Single substitutions in a nanobody designed against a transglycosylase SLT domain-containing protein

The target was a transglycosylase SLT domain-containing protein from Caudoviricetes.

Target sequence: MFRLVFVLMLVFSGVVQGSTCEEWYSLSAEQQYRLEYSYNYGKPDDLGYTLSAIALVESKAGLYKINLQTRDFGIHQINEKTLFATLGVTSYWKKNEIITRVVVDDSLSAYLAMTVLKHFDRVHKGNWKNMVMSYNIGNRKDKKTIKRGKAYYNKVVSAVKMIKLCSGFN

Starting nanobody (VHH), numbered sequentially along the chain: QVQLVESGGGLVQVGGSLRLSCVVSGSISGSYDMGWYRQAPGKRREMVADINSYGYTDYAGSVKGRFTISRDNAKKTSYLQMNNVKPEDTGVYYCRLFNRYNYWGQGTQVTVSS

Every structure and every effect on binding described here was computed from predicted complexes, and none was measured.

In round 1, binder Tyr56 to Phe, in CDR2, was predicted to be strongly beneficial. The starting design could not be placed reliably on the target, whereas the variant had a defined pose in which Phe56 lay against target Leu87 and Tyr111. The substitution removed only a hydroxyl, which suggested that this largely hydrophobic site suited a ring with no polar group to bury. The variant became the baseline.

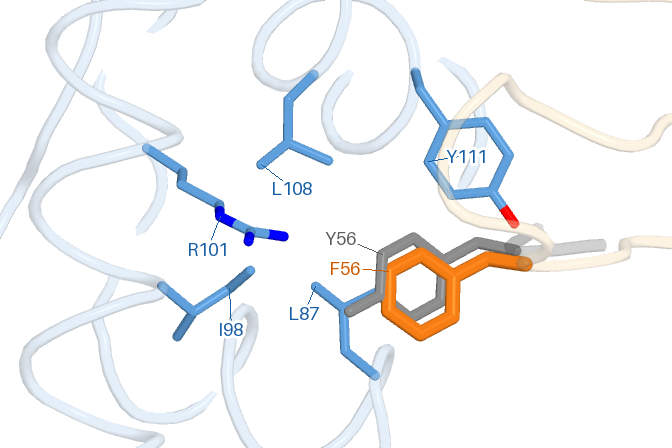
Binder Tyr56 to Phe, with the old side chain in gray, the new one in orange, and target Leu87, Ile98, Arg101, Leu108 and Tyr111 in blue. Dashes in these pictures mark polar contacts in a single prediction; the text follows the consensus of the predictions, so the two can differ.

Round 2 changed binder Asn52 to Phe, also in CDR2, and was expected to reduce affinity sharply. Asn52 had rested against target Tyr111, and the variant had no dependable pose. Although phenylalanine can pack well with tyrosine, there may have been too little room here for a ring. Asn52 was kept.

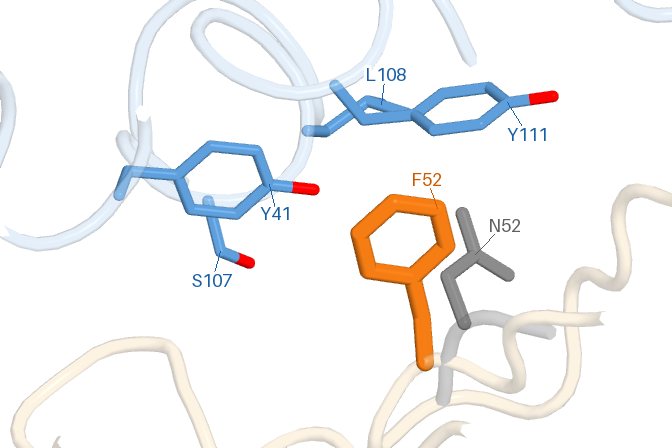
Binder Asn52 to Phe, with target Tyr41, Ser107, Leu108 and Tyr111.

In round 3, binder Tyr54 to Lys, in CDR2, was predicted to be highly deleterious. Tyr54 had packed against target Arg101, Asp105 and Leu108 and hydrogen-bonded to Asp105. With lysine, the binding mode became uncertain. Lysine could in principle have paired with the aspartate, but it lacked the broad ring surface and would probably have brought a positive charge close to Arg101. The baseline was unchanged.

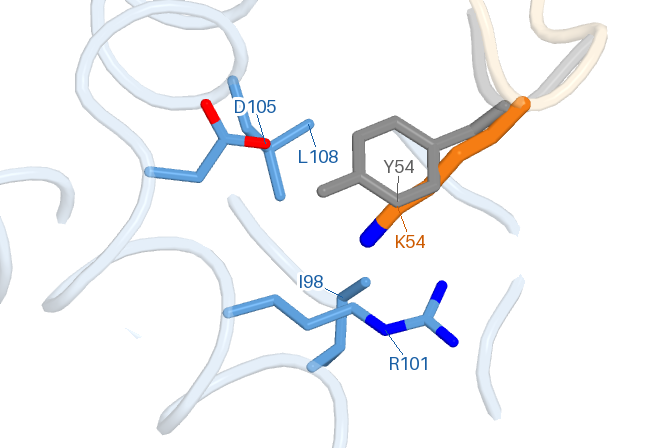
Binder Tyr54 to Lys, overlaid on the baseline pose, with target Ile98, Arg101, Asp105 and Leu108.

Binder Phe56 to Arg, in round 4, was expected to reduce affinity greatly and was discarded. The phenyl ring had sat against target Leu87 and Tyr111, and no reliable complex emerged without it. Both tyrosine and arginine had thus fared much worse than phenylalanine, consistent with a preference for a nonpolar side chain at this position.

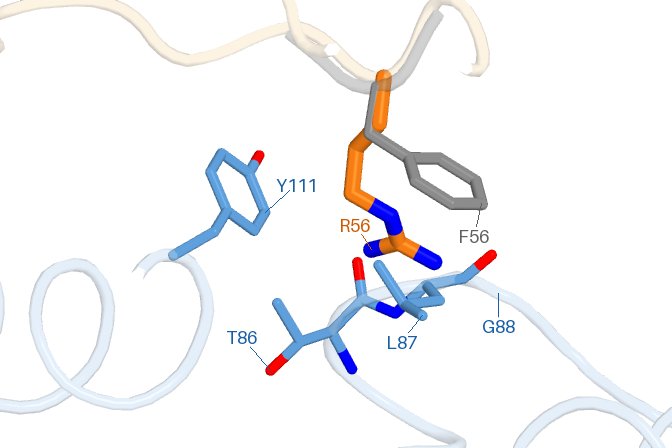
Binder Phe56 to Arg, overlaid on the baseline pose, with target Thr86, Leu87, Gly88 and Tyr111.

Round 5 tested binder Tyr54 to Trp, which was predicted to be deleterious. Tryptophan still met target Arg101 but gave up the packing with Asp105 and Leu108 and the hydrogen bond to Asp105. Binder Asn52 also lost its contact with target Tyr111. The indole apparently preserved enough aromatic contact to hold a pose, but its larger shape fitted the site less well. Tyr54 was retained.

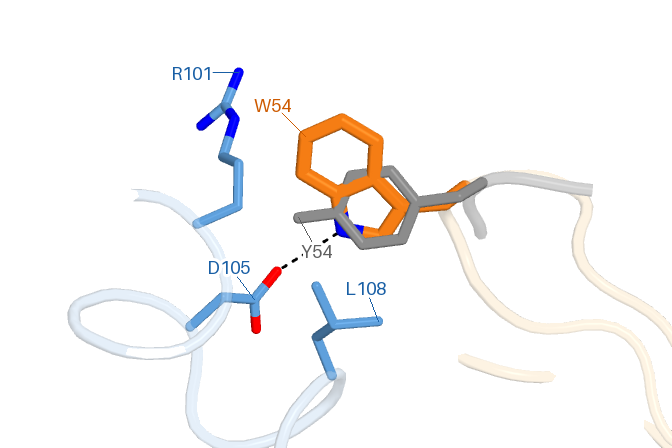
Binder Tyr54 to Trp, with target Arg101, Asp105 and Leu108.

In round 6, a large reduction in affinity was expected from binder Tyr54 to Gly. Removing the side chain left nothing to reach target Arg101, Asp105 and Leu108, and the nanobody could no longer be positioned with confidence. Glycine may also have made CDR2 more flexible. The substitution was not carried forward.

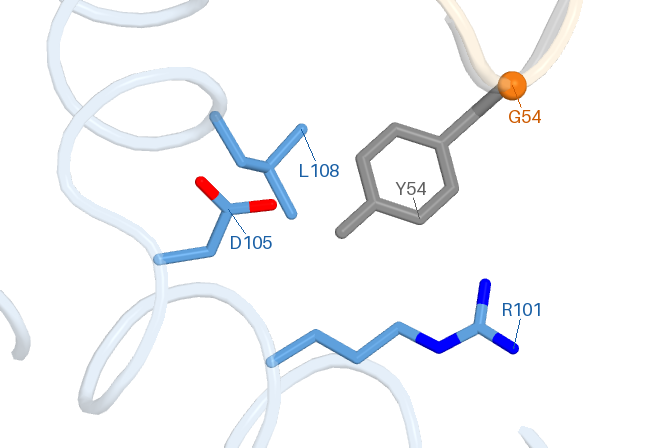
Binder Tyr54 to Gly, overlaid on the baseline pose, with target Arg101, Asp105 and Leu108.

Round 7 changed binder Arg96 to Lys, in CDR3, and the predicted effect was strongly deleterious. Arg96 had hydrogen-bonded to the backbone of target Tyr41 and leaned on Pro44, whereas the variant had no well-defined pose. Because the positive charge was conserved, the position probably depended on the reach of arginine or on its flat, hydrogen-bonding guanidinium group. The baseline kept Arg96.

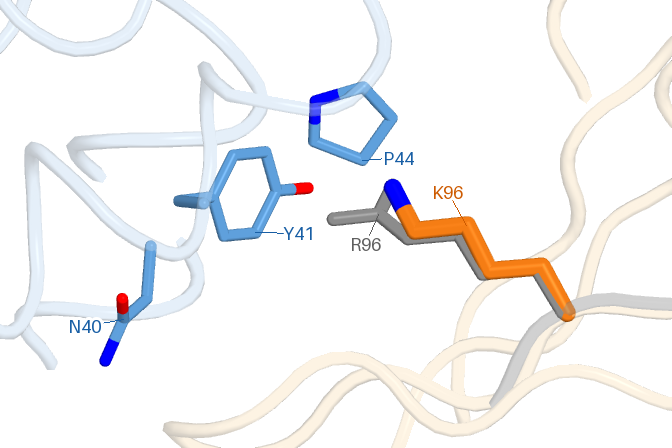
Binder Arg96 to Lys, overlaid on the baseline pose, with target Asn40, Tyr41 and Pro44.

In round 8, binder Asp50 to Tyr, in CDR2, was expected to reduce affinity markedly. Asp50 had formed a salt bridge with target Lys118, and the placement of the variant was unreliable. Either the loss of the charge pair or the bulk of the new ring could have been responsible. Asp50 stayed in place.

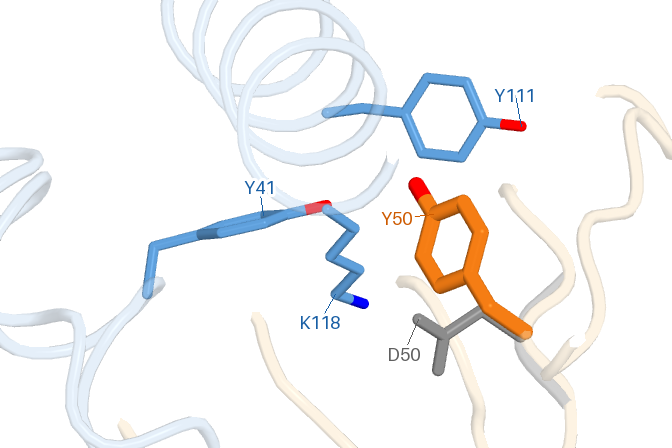
Binder Asp50 to Tyr, overlaid on the baseline pose, with target Tyr41, Tyr111 and Lys118.

Binder Tyr54 to Phe, in round 9, was predicted to be deleterious and was not adopted. The ring still packed against target Arg101, Asp105 and Leu108, but the hydrogen bond to Asp105 disappeared with the hydroxyl. The penalty was smaller than with lysine or glycine, suggesting that ring and hydroxyl each contributed. The same chemical change had been favorable at binder position 56, so the value of a tyrosine hydroxyl appeared to depend on having a polar partner.

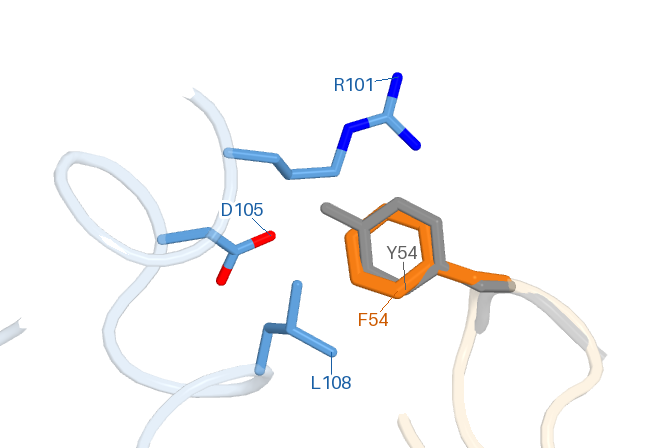
Binder Tyr54 to Phe, with target Arg101, Asp105 and Leu108.

Round 10 changed binder Arg100 to Gly, in CDR3, and was expected to enhance affinity. Arg100 had lain against target Tyr33 and Tyr37 while its backbone hydrogen-bonded to target Asn40. Glycine kept only the backbone bond, and binder Asn102 also lost its packing with target Pro44. The contacts therefore did not explain the gain, although glycine may have eased strain in the loop. This variant, carrying Phe56 and Gly100, became the baseline.

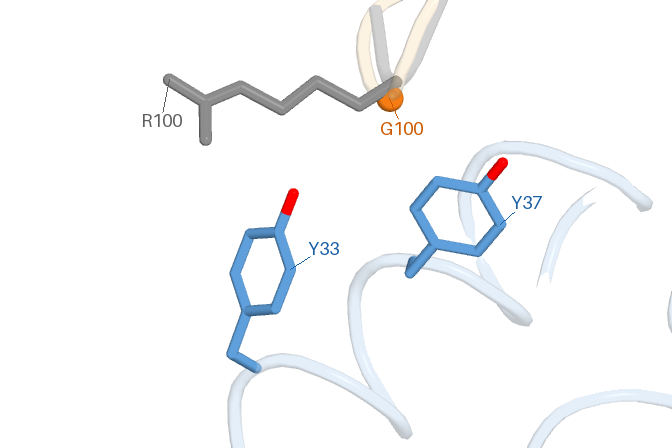
Binder Arg100 to Gly, with target Tyr33 and Tyr37.

In round 11, binder Asp58 to Glu, in CDR2, was predicted to be deleterious. Asp58 had only grazed target Tyr111, Thr115 and Lys118. Glutamate made similarly marginal contact with Tyr111 and Thr115 and none with Lys118, and the salt bridge between binder Asp50 and target Lys118 was lost. Lengthening the acid seemed to disturb a neighboring interaction while adding nothing of its own, and the baseline stood.

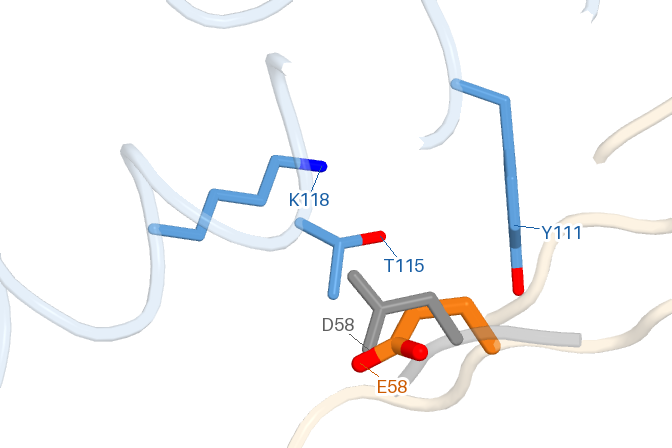
Binder Asp58 to Glu, with target Tyr111, Thr115 and Lys118.

Round 12 tested binder Tyr54 to Ser, which was expected to reduce affinity substantially. No trustworthy pose was obtained. Serine offered a hydroxyl, but it was probably too short to reproduce the hydrogen bond to target Asp105, and it had no ring to cover Arg101 and Leu108. Tyrosine again remained.

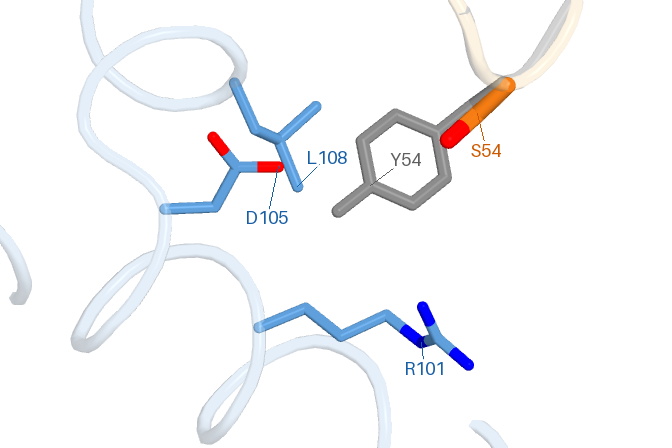
Binder Tyr54 to Ser, overlaid on the baseline pose, with target Arg101, Asp105 and Leu108.

In round 13, binder Asn102 to Leu, in CDR3, was predicted to be highly deleterious and was dropped. Asn102 had hydrogen-bonded to the backbone of target Asn40, and the variant did not settle into a clear binding mode. Leucine was of roughly similar size but had no polar side-chain atoms, which pointed to the amide as the useful feature.

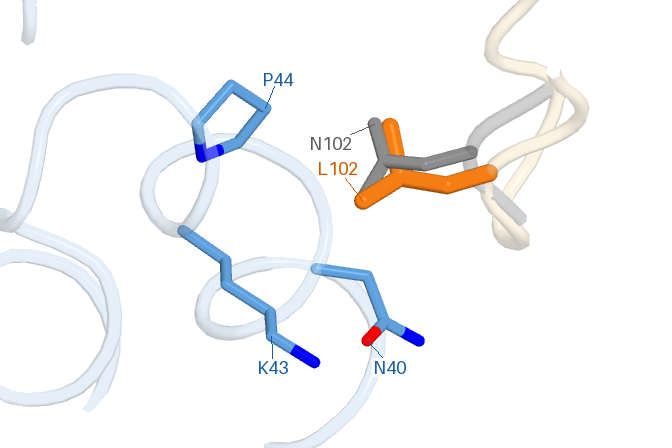
Binder Asn102 to Leu, with target Asn40, Lys43 and Pro44.

Binder Asn102 to Tyr followed in round 14 and was likewise expected to reduce affinity greatly. The pose was again uncertain. Tyrosine could donate a hydrogen bond, but its hydroxyl presumably lay too far out to replace the amide at the backbone of target Asn40. Together, the two variants suggested a need for a compact polar residue, and Asn102 was kept.

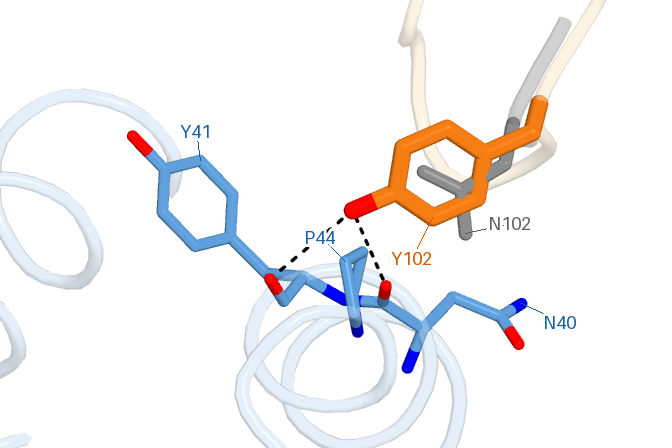
Binder Asn102 to Tyr, with target Asn40, Tyr41 and Pro44.

Round 15 changed binder Asp58 to Trp, with a deleterious predicted effect. In place of the glancing contacts of aspartate, tryptophan packed against target Ser107, Leu108 and Tyr111, and the nanobody shifted on the target. Binder Met47 moved from target Lys118 to Tyr111, binder Asn52 gained a hydrogen bond to target Asp105, and binder Phe56 reached target Ile98. However, binder Asp33 lost its hydrogen bond to target Tyr41, and binder Tyr37 no longer packed against target Asp45. The new contacts apparently did not compensate for those displaced, and the substitution was set aside.

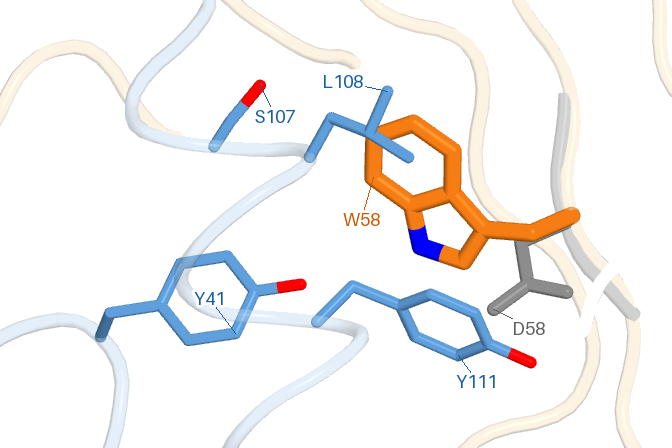
Binder Asp58 to Trp, with the baseline nanobody overlaid on the new pose, and target Tyr41, Ser107, Leu108 and Tyr111.

In round 16, binder Phe98 to Asn, in CDR3, was predicted to be strongly deleterious. Phe98 had covered target Tyr37, Asn40 and Tyr41 along one helix, and the variant could not be placed reliably. A small polar amide was probably a poor replacement for a ring on this tyrosine-rich surface. Phe98 was retained.

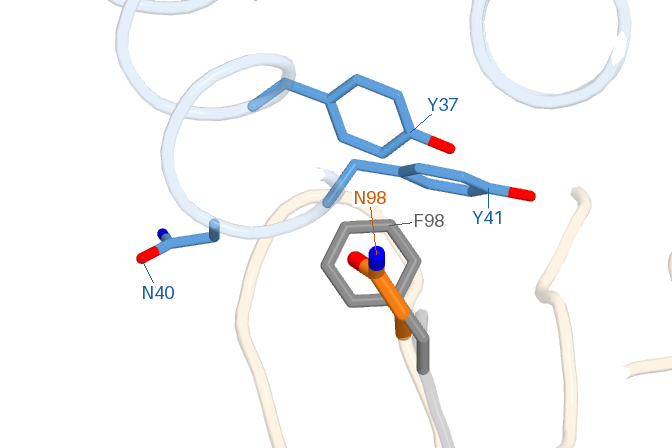
Binder Phe98 to Asn, with target Tyr37, Asn40 and Tyr41.

Round 17 tested binder Asn52 to Gln, which was expected to reduce affinity. In this baseline, Asn52 made only light contact with target Leu108 and Tyr111. Glutamine hydrogen-bonded to target Tyr41 and Ser107 and packed against Tyr111, while binder Phe56 and Asp58 gained packing with target Ile98 and Tyr111, respectively. In exchange, binder Asp33 lost its hydrogen bond to target Tyr41, and target Lys118 lost both its packing with binder Met47 and its salt bridge with binder Asp50. As with phenylalanine, the larger side chain seemed hard to accommodate, here perhaps because it competed with Asp33. The baseline kept Asn52.

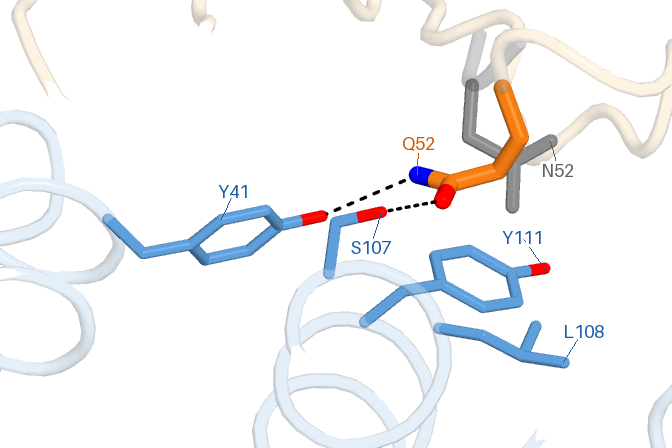
Binder Asn52 to Gln, with target Tyr41, Ser107, Leu108 and Tyr111.

In round 18, binder Asp58 to Asn was predicted to be beneficial. Where aspartate had merely brushed target Tyr111, Thr115 and Lys118, asparagine packed against Tyr111 and hydrogen-bonded to Thr115. A neutral amide probably cost less to desolvate beside the aromatic ring than a carboxylate, and it avoided the added size of glutamate or tryptophan. The substitution was carried forward.

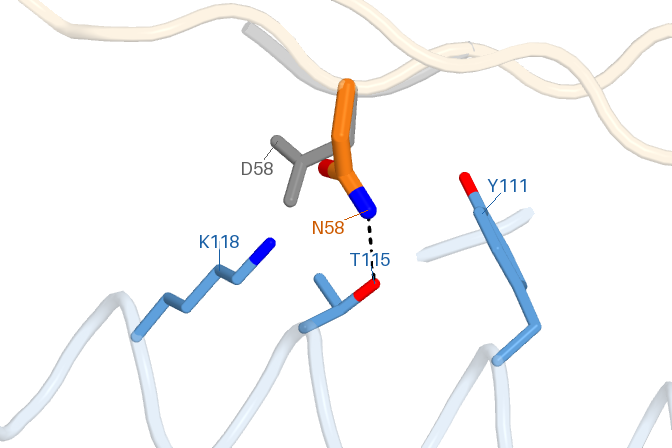
Binder Asp58 to Asn, with target Tyr111, Thr115 and Lys118.

The best design overall combined Tyr56 to Phe, Arg100 to Gly and Asp58 to Asn. Together, these substitutions were expected to enhance affinity greatly over the starting nanobody, and the interface was predicted with confidence.

Final nanobody sequence: QVQLVESGGGLVQVGGSLRLSCVVSGSISGSYDMGWYRQAPGKRREMVADINSYGFTNYAGSVKGRFTISRDNAKKTSYLQMNNVKPEDTGVYYCRLFNGYNYWGQGTQVTVSS

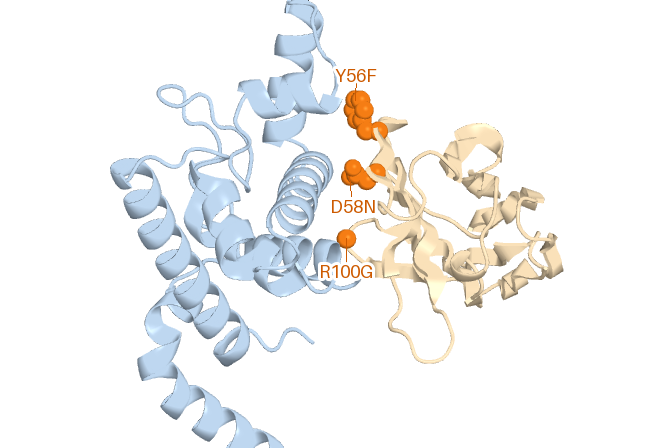
The final complex, with the target in pale blue, the binder in pale orange, and the side chains that differ from the start as orange spheres.

Taken together, the predictions favored a binder that set aromatic side chains against the helices of this target. Binder position 56 was best served by a nonpolar phenylalanine on target Leu87 and Tyr111. Binder position 54 called for tyrosine, with its ring against target Arg101 and Leu108 and its hydroxyl bonded to Asp105. Binder position 98 favored phenylalanine over asparagine across target Tyr37, Asn40 and Tyr41.

Around these rings, the predictions favored polar groups of closely matched length. Binder Arg96 and Asn102 bonded to the backbone of target Tyr41 and Asn40, respectively, and asparagine was the best residue tried at binder positions 52 and 58, beside target Tyr111. At binder position 100, glycine sufficed for the backbone bond to target Asn40. Binder Asp50 was preferred to tyrosine, although its salt bridge was not among the contacts noted in the final complex. Other binder residues supported the modelled interface but were never varied. These were Asp33 with target Tyr41 and Ser107, the Thr57 backbone with target Tyr111, and, in the framework, Tyr37 with target Pro44 and Asp45, Arg44 with target Asp46, Met47 with target Lys118, and Trp104 with target Pro44.

The predictions disfavored replacing the aromatic anchors with small or charged residues, shortening binder Arg96 to lysine, removing the amide at binder position 102, and enlarging the side chains at binder positions 50, 52 and 58. At positions 52 and 58, even substitutions that made new contacts were predicted to be deleterious when existing interactions were lost elsewhere in the interface.